Nanobody variants against a DUF2325 domain-containing protein

The target was a DUF2325 domain-containing protein from Rhodospirillales, represented by the sequence: MQPPLDSFAATGPDLSGRLILYVGGRHQHVSHLRRIVEAHNGAFVHHDGGVEQSLSKLSAQLERADAVLFPVGCVSHAAQDRVKSLCRRLDKPFRPLRSTGIAAIIAALDSVTARTSSAI

The starting binder was a nanobody with the sequence: QVQLQESGGGLVQAGGSLRLSCAASGFIDSIIRTGWYRQAPGKEREFVAAIIRSGAPNYADSVKGRFTISRDNAKNTVYLQMNSLKPEDTAVYYCAADTYRGGDLNGYWGQGTQVTVSS

In silico complex, binder last:
Amino acid sequence: MQPPLDSFAATGPDLSGRLILYVGGRHQHVSHLRRIVEAHNGAFVHHDGGVEQSLSKLSAQLERADAVLFPVGCVSHAAQDRVKSLCRRLDKPFRPLRSTGIAAIIAALDSVTARTSSAI
Amino acid sequence: QVQLQESGGGLVQAGGSLRLSCAASGFIDSIIRTGWYRQAPGKEREFVAAIIRSGAPNYADSVKGRFTISRDNAKNTVYLQMNSLKPEDTAVYYCAADTYRGGDLNGYWGQGTQVTVSS
Repeated sequence: MQPPLDSFAATGPDLSGRLILYVGGRHQHVSHLRRIVEAHNGAFVHHDGGVEQSLSKLSAQLERADAVLFPVGCVSHAAQDRVKSLCRRLDKPFRPLRSTGIAAIIAALDSVTARTSSAI
Repeated sequence: QVQLQESGGGLVQAGGSLRLSCAASGFIDSIIRTGWYRQAPGKEREFVAAIIRSGAPNYADSVKGRFTISRDNAKNTVYLQMNSLKPEDTAVYYCAADTYRGGDLNGYWGQGTQVTVSS
């Protein structure tokens, strides 16, 4: 039994309608991250990192996202390098997640809101 | 497919106001964010404002406090209220929508509406 995630919504930043793209990760973590991002007024989108979705589609999604979350060790080296390179060229915040714990997620979201809101 | 139609552009004196409208039609249930971008001659297209399904807004720093984005769900229309307009706000304003369905994130653009702010 898990406590309600609503108790954690009061401790993070306001994402102010930012679109957060999560690349890779395991399916059981996607709904958890979605709830946290949406509880902080963000829009959440997931790309599976090349398992079933093409990596060419990934670049188009990166252009539209305001920030990218990326789980360490859960995607291929090629996908990780491509995401990092595209984020650098597009000046998109790129935040590796070393765990899916609430504190790690909130820290990553806090660092996203430290950038300007000039996203595309 | 989603279609976006902008309206409300025109010529206004500095300090004036305009309200832009963006009416959405088609498969609108998949829209997760609608927003406005602008492009002045010789410049890159830049973000202005966006609103997500929950109603949370986001603004570029250059327009905060002057522009307000809002949504009328009954009309499937997003508005951009532009107050205290400056000559540097002169641009073609484009409505854009992000859709997310079956793992696909797609973007759609309107045709644009001209806003001209005279000094």

The site on the target comprised strand residues L19 and A43 to H46, loop residues S16 to R18, N41, G42 and D66, and helical residues R34, K57, Q61, E63 and R64. Numbering is sequential along each chain and follows no antibody scheme. All structures and outcomes were model predictions, and none was tested experimentally. Each mutant was made from, and compared with, the best design up to that point, called the reference. Replacements always refer to binder positions.

The first mutant, A to Y at position 56 with D to W at position 98, showed a large drop in predicted affinity. In the reference, A56 in CDR2 lay against target N41, while D98 in CDR3 touched target L19 and formed a salt bridge with target R64. The mutant could not be placed reliably on the target. Crowding by two large rings and loss of the negative charge were both plausible causes.

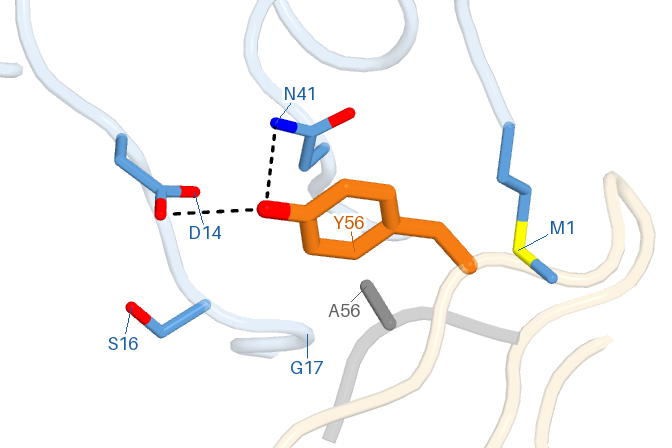
A to Y at position 56, with the old side chain in gray, the new one in orange and target residues, including S16, G17 and N41, in blue. Only one of the repeated predictions is pictured each time, with dashes for its possible hydrogen bonds; a bond that most other predictions lack is treated as absent in the text.

With G to H at position 103, the binder ranked alongside the reference in predicted binding. The glycine backbone in CDR3 had formed a hydrogen bond with target Q53. The histidine rested on and bonded to Q53, its backbone bonded to target Q61, and binder N58 gained bonds to target N41. These added contacts brought no evident advantage, and the replacement was not kept.

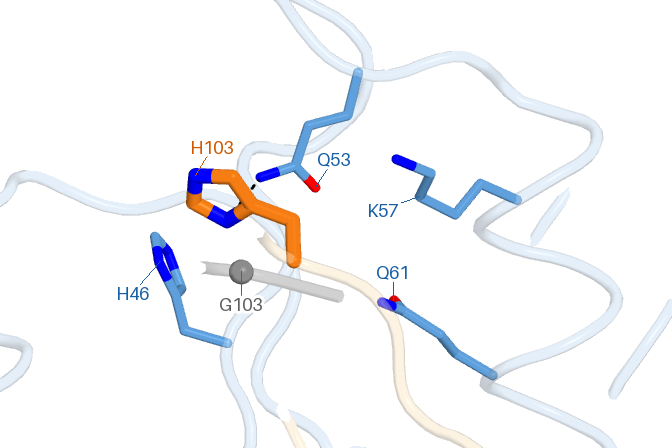
G to H at position 103, near target H46, Q53, K57 and Q61.

For R to F at position 33 with D to P at position 98, the computed effect on binding was strongly unfavorable. R33 in CDR1 had lain against target L19, bonded to the backbone of target R64 and formed a salt bridge with target D66. The two replacements removed the charges needed for that bridge and for the one made by binder D98, and proline may also have distorted CDR3. No dependable complex was obtained.

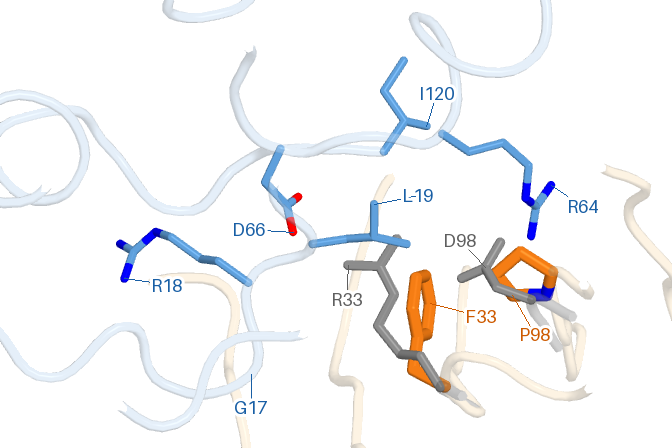
R to F at position 33 and D to P at position 98, overlaid on the reference pose near target L19, R64 and D66.

Next came R to Y at position 33 with I to T at position 52, which greatly worsened modelled binding. I52 in CDR2 had covered target G17, N41 and G42. Threonine offers less nonpolar surface to these loops, and tyrosine cannot supply a positive charge opposite target D66. The mutant's placement was uncertain, and the two effects could not be separated.

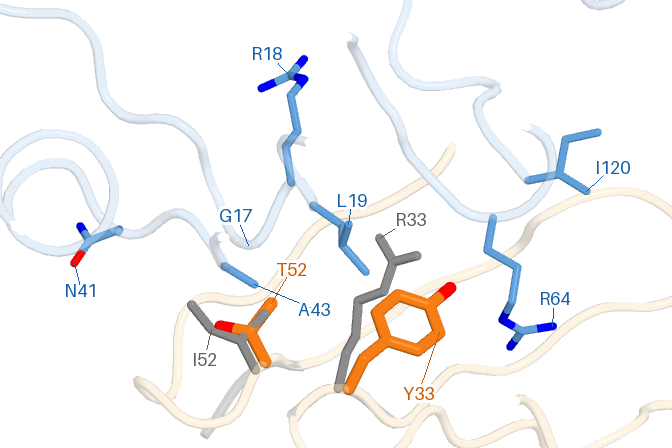
R to Y at position 33 and I to T at position 52, overlaid on the reference pose near target G17, L19, N41 and R64.

The single replacement R to N at position 33 sent predicted affinity sharply down. No reliable binding geometry remained. Asparagine can form hydrogen bonds but is short and neutral, so it probably could not both cover target L19 and engage target D66 as arginine had.

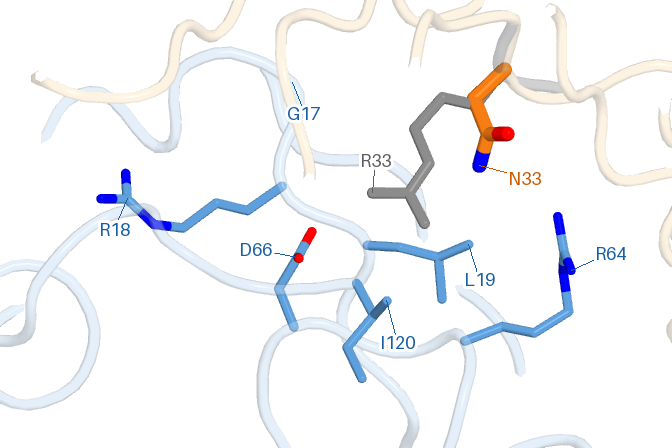
R to N at position 33, overlaid on the reference pose near target L19, R64 and D66.

With A to Y at position 56 alone, the binder was predicted to rank below the reference. Alanine had fitted against target N41, where there may be little room for a ring, although the mutant complex was too uncertain to confirm this. The loss was smaller than in the first mutant, suggesting that the tryptophan at position 98 had done additional harm there.

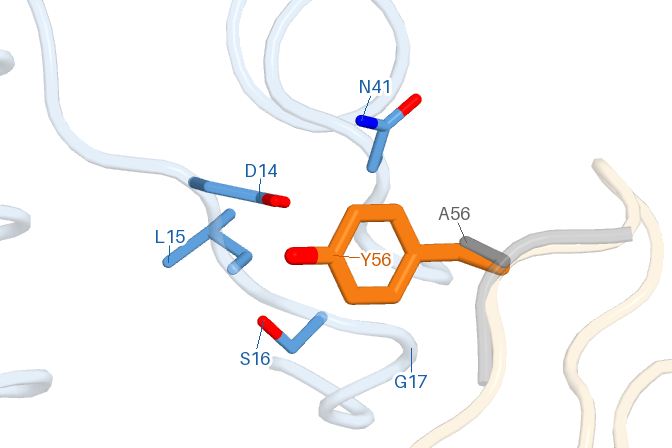
A to Y at position 56, overlaid on the reference pose near target S16, G17 and N41.

For D to Y at position 98 with L to Y at position 105, the expected effect on binding was highly unfavorable. L105 in CDR3 had sat among target L19, V45, Q61 and R64, sharing two of these partners with binder D98. The mutant had no well-defined position on the target. Two tyrosines may have overfilled this patch while also removing the salt bridge to target R64.

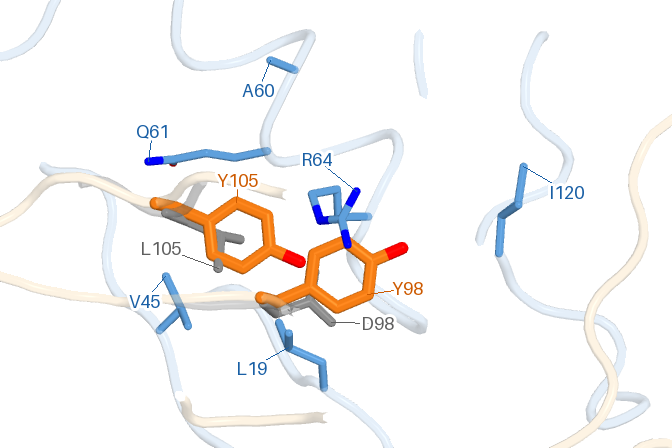
D to Y at position 98 and L to Y at position 105, overlaid on the reference pose near target L19, V45, Q61 and R64.

Another mutant combined A to G at position 97 with Y to L at position 108, which left predicted binding about the same. Both original CDR3 residues only grazed target R64. The glycine gained a backbone hydrogen bond to it, while the leucine stayed marginal. Neither original side chain appeared essential, and the reference was retained.

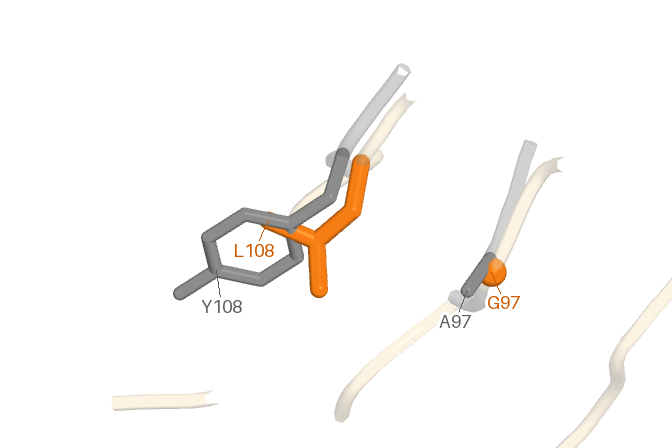
A to G at position 97 and Y to L at position 108, with no target residue close enough to be drawn.

The mutant carrying R to I at position 33 registered a large fall in computed affinity. It could not be positioned with confidence. Isoleucine might suit target L19 but offers nothing to target D66. Together with the asparagine result, this implied that the position needed arginine's combination of reach and charge.

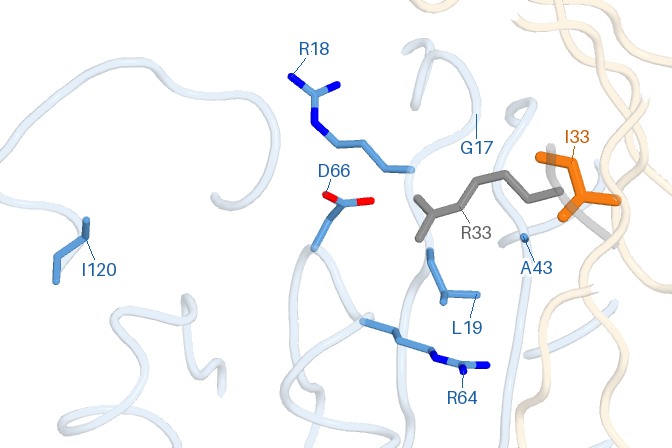
R to I at position 33, near target L19, R64 and D66.

With G to V at position 107, the binder ranked above the reference in modelled binding. Glycine at this CDR3 position had scarcely reached target R64, whereas valine packed against it. Binder framework residue Y37 also gained a hydrogen bond to R64. Closer enclosure of this arginine apparently outweighed its new proximity to the like charge of binder R33. This mutant became the reference.

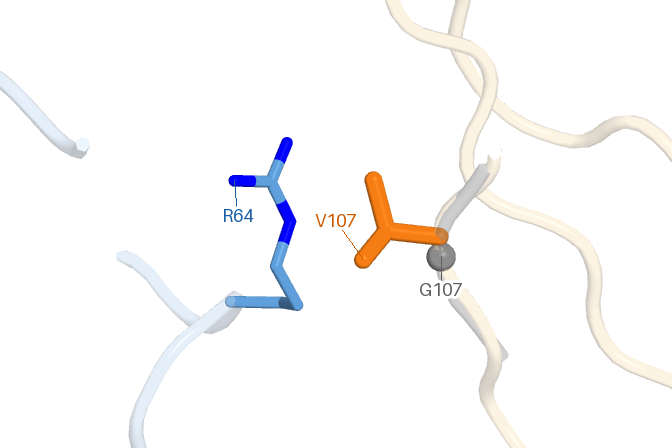
G to V at position 107, beside target R64.

For R to Y at position 33 with D to N at position 98, the predicted effect on binding was severely unfavorable. In the new reference, these residues still formed salt bridges with target D66 and R64, respectively, but the mutant gave no trustworthy complex. Asparagine preserves the size of aspartate, yet both charges were gone, and losing the arginine could alone have explained the result.

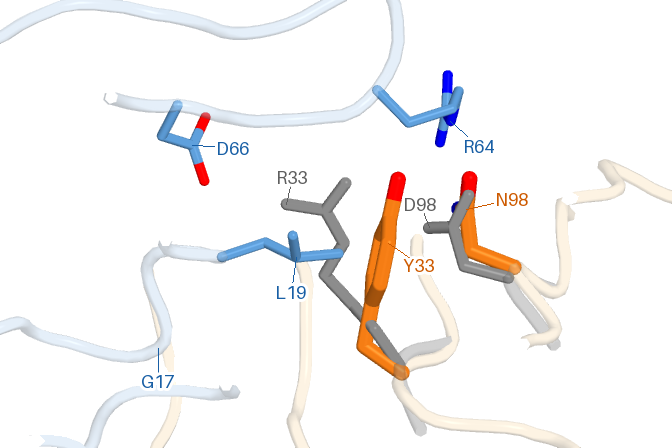
R to Y at position 33 and D to N at position 98, overlaid on the reference pose near target L19, R64 and D66.

The pairing of I to T at position 52 with D to Q at position 98 greatly weakened expected binding. Although binder R33 was intact, the mutant's orientation was unresolved. Reduced packing over target G17, N41 and G42, loss of the charge opposite target R64, or both could have been responsible.

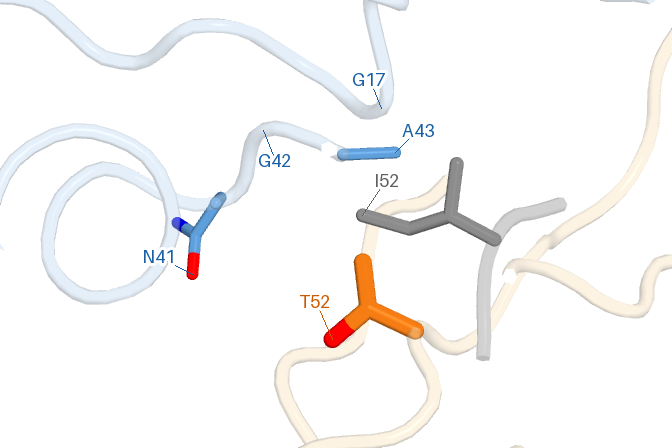
I to T at position 52, near target G17, N41, G42 and A43.

The mutant with P to A at position 57 and V to A at position 107 moved up in predicted affinity. Position 57 in CDR2 remained at the fringe of target S16 and G17, but neighboring binder N58 gained a backbone-to-backbone hydrogen bond with S16. Alanine at position 107 still packed against target R64. Removing proline may have let CDR2 settle against the target loop, although neither replacement was tested alone. Both were carried forward.

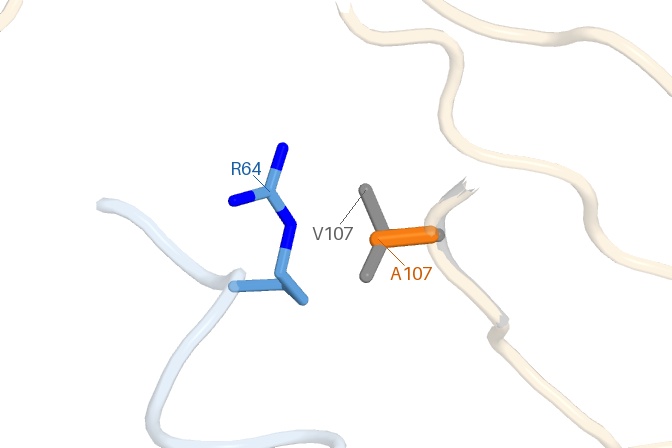
V to A at position 107, beside target R64.

With A to G at position 57, the binder fell below the reference in computed binding. Both residues only brushed target S16 and G17, and binder I52 regained contact with target N41. The contacts therefore did not explain the decline, and alanine was kept.

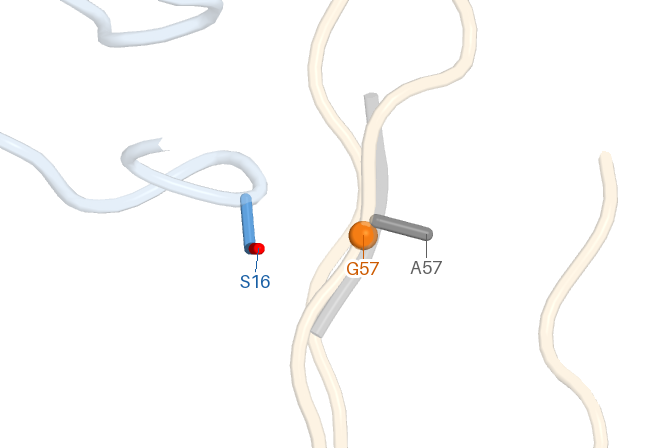
A to G at position 57, beside target S16.

For L to N at position 105, the modelled effect on binding was favorable. Leucine had contacted target L19, V45, Q61 and R64. Asparagine kept the V45 contact, formed a hydrogen bond to the backbone of target H46 and bonded through its own backbone to target K57. Binder R33 exchanged its bond to the backbone of target R64 for one to that of G17, reached target A43 and no longer lay near the charge of R64. Binder Y37 went from bonding with R64 to packing against it. Polar pairing with the target strand and reduced repulsion may both have contributed. This mutant became the reference.

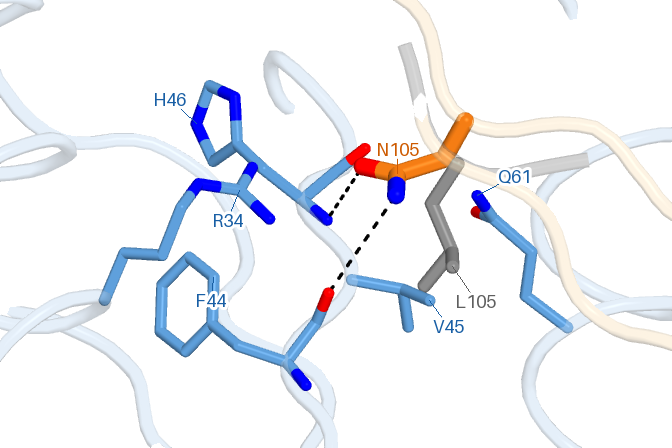
L to N at position 105, with the previous binder overlaid on the new pose near target V45, H46 and Q61.

The replacement S to N at position 54 left expected binding essentially unchanged. Either residue at this CDR2 position formed a hydrogen bond with target N41, suggesting that the two small polar side chains served the same purpose. Serine was retained.

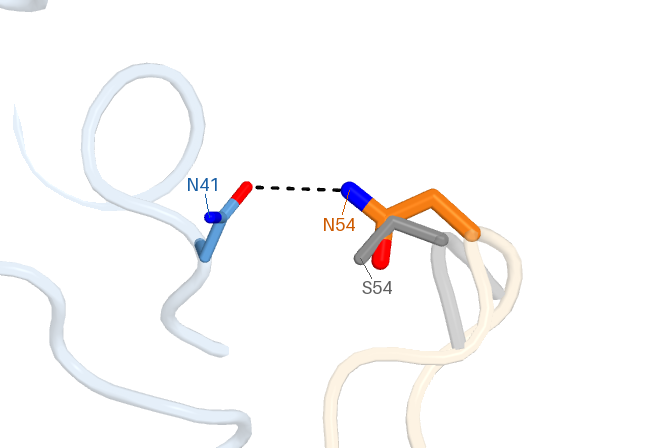
S to N at position 54, beside target N41.

The mutant carrying Y to S at position 100 was down in predicted affinity. In the reference, this CDR3 tyrosine lay against target R34. Serine instead formed hydrogen bonds with R34 and the backbone of target F44. Among other shifts, binder N58 lost its backbone pairing with target S16, and binder N105 lost contact with target V45. The new bonds apparently did not make up for these losses and for the broad surface of the ring.

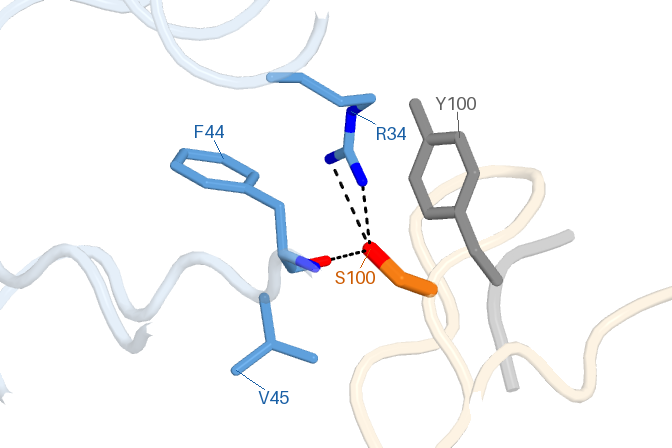
Y to S at position 100, near target R34, F44 and V45.

With N to Y at position 105, the binder was predicted to bind less well than the reference. Tyrosine rested on target V45 and Q61 but lacked the hydrogen bonds to target H46 and K57. Binder R33 left target G17 and A43 and again approached the charge of R64, while binder S54 lost its bond to target N41. The resemblance to the leucine arrangement supported a preference for a small polar residue here.

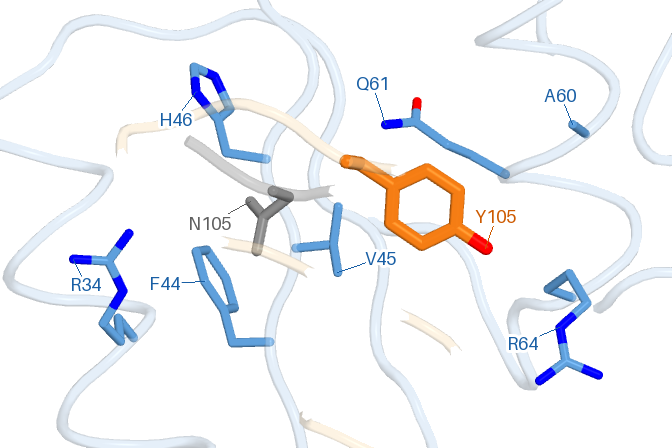
N to Y at position 105, near target V45, H46, Q61 and R64.

For A to G at position 57, now in the reference containing N105, the computed effect on binding was neutral. Both residues made only glancing contact with target S16. The contacts did not reveal why this replacement had been costly earlier, and it was not adopted.

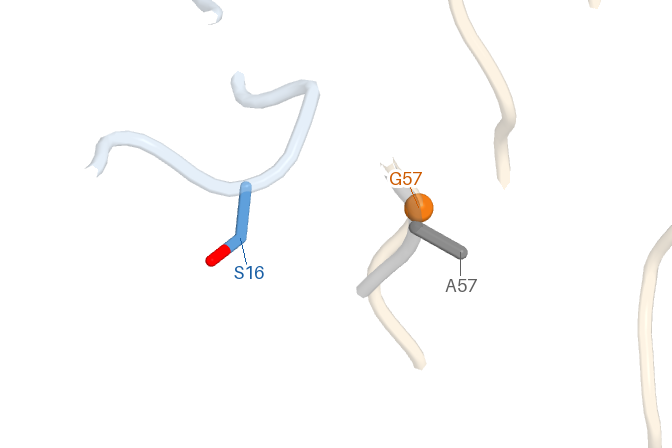
A to G at position 57, shown with target S16.

The best design overall carried P to A at position 57, L to N at position 105 and G to A at position 107. It ranked far above the starting binder in predicted binding, and its interface was modelled with confidence. Its sequence was: QVQLQESGGGLVQAGGSLRLSCAASGFIDSIIRTGWYRQAPGKEREFVAAIIRSGAANYADSVKGRFTISRDNAKNTVYLQMNSLKPEDTAVYYCAADTYRGGDNNAYWGQGTQVTVSS

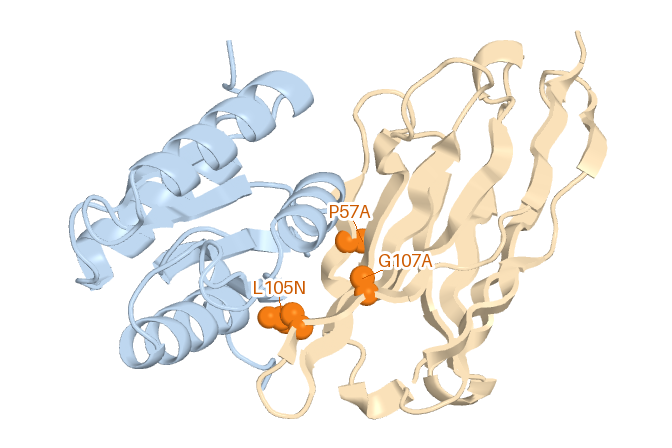
The whole final complex, with the target in pale blue, the binder in pale orange and the side chains that differ from the start as orange spheres.

Overall, the predictions favored a binder with two complementary charges beside target L19: binder R33 opposite target D66, and binder D98 opposite target R64. The evidence was firmest for R33, since D98 was replaced only in combination. Binder framework residues Y37 and W109 further enclosed target R64, and binder R45 paired with target E63, although none of these was varied. In CDR3, the predictions favored asparagine at position 105 to bond with the target backbone, tyrosine at position 100 against target R34, and alanine or valine at position 107. In CDR2, the preferred design had isoleucine at position 52, a small polar residue at position 54 and alanines at positions 56 and 57, with binder N58 bonded to the target loop at S16 and G17. The predictions argued against removing the charges at positions 33 and 98, placing a bulky ring at position 56 or 105, and trading the ring at position 100 for serine.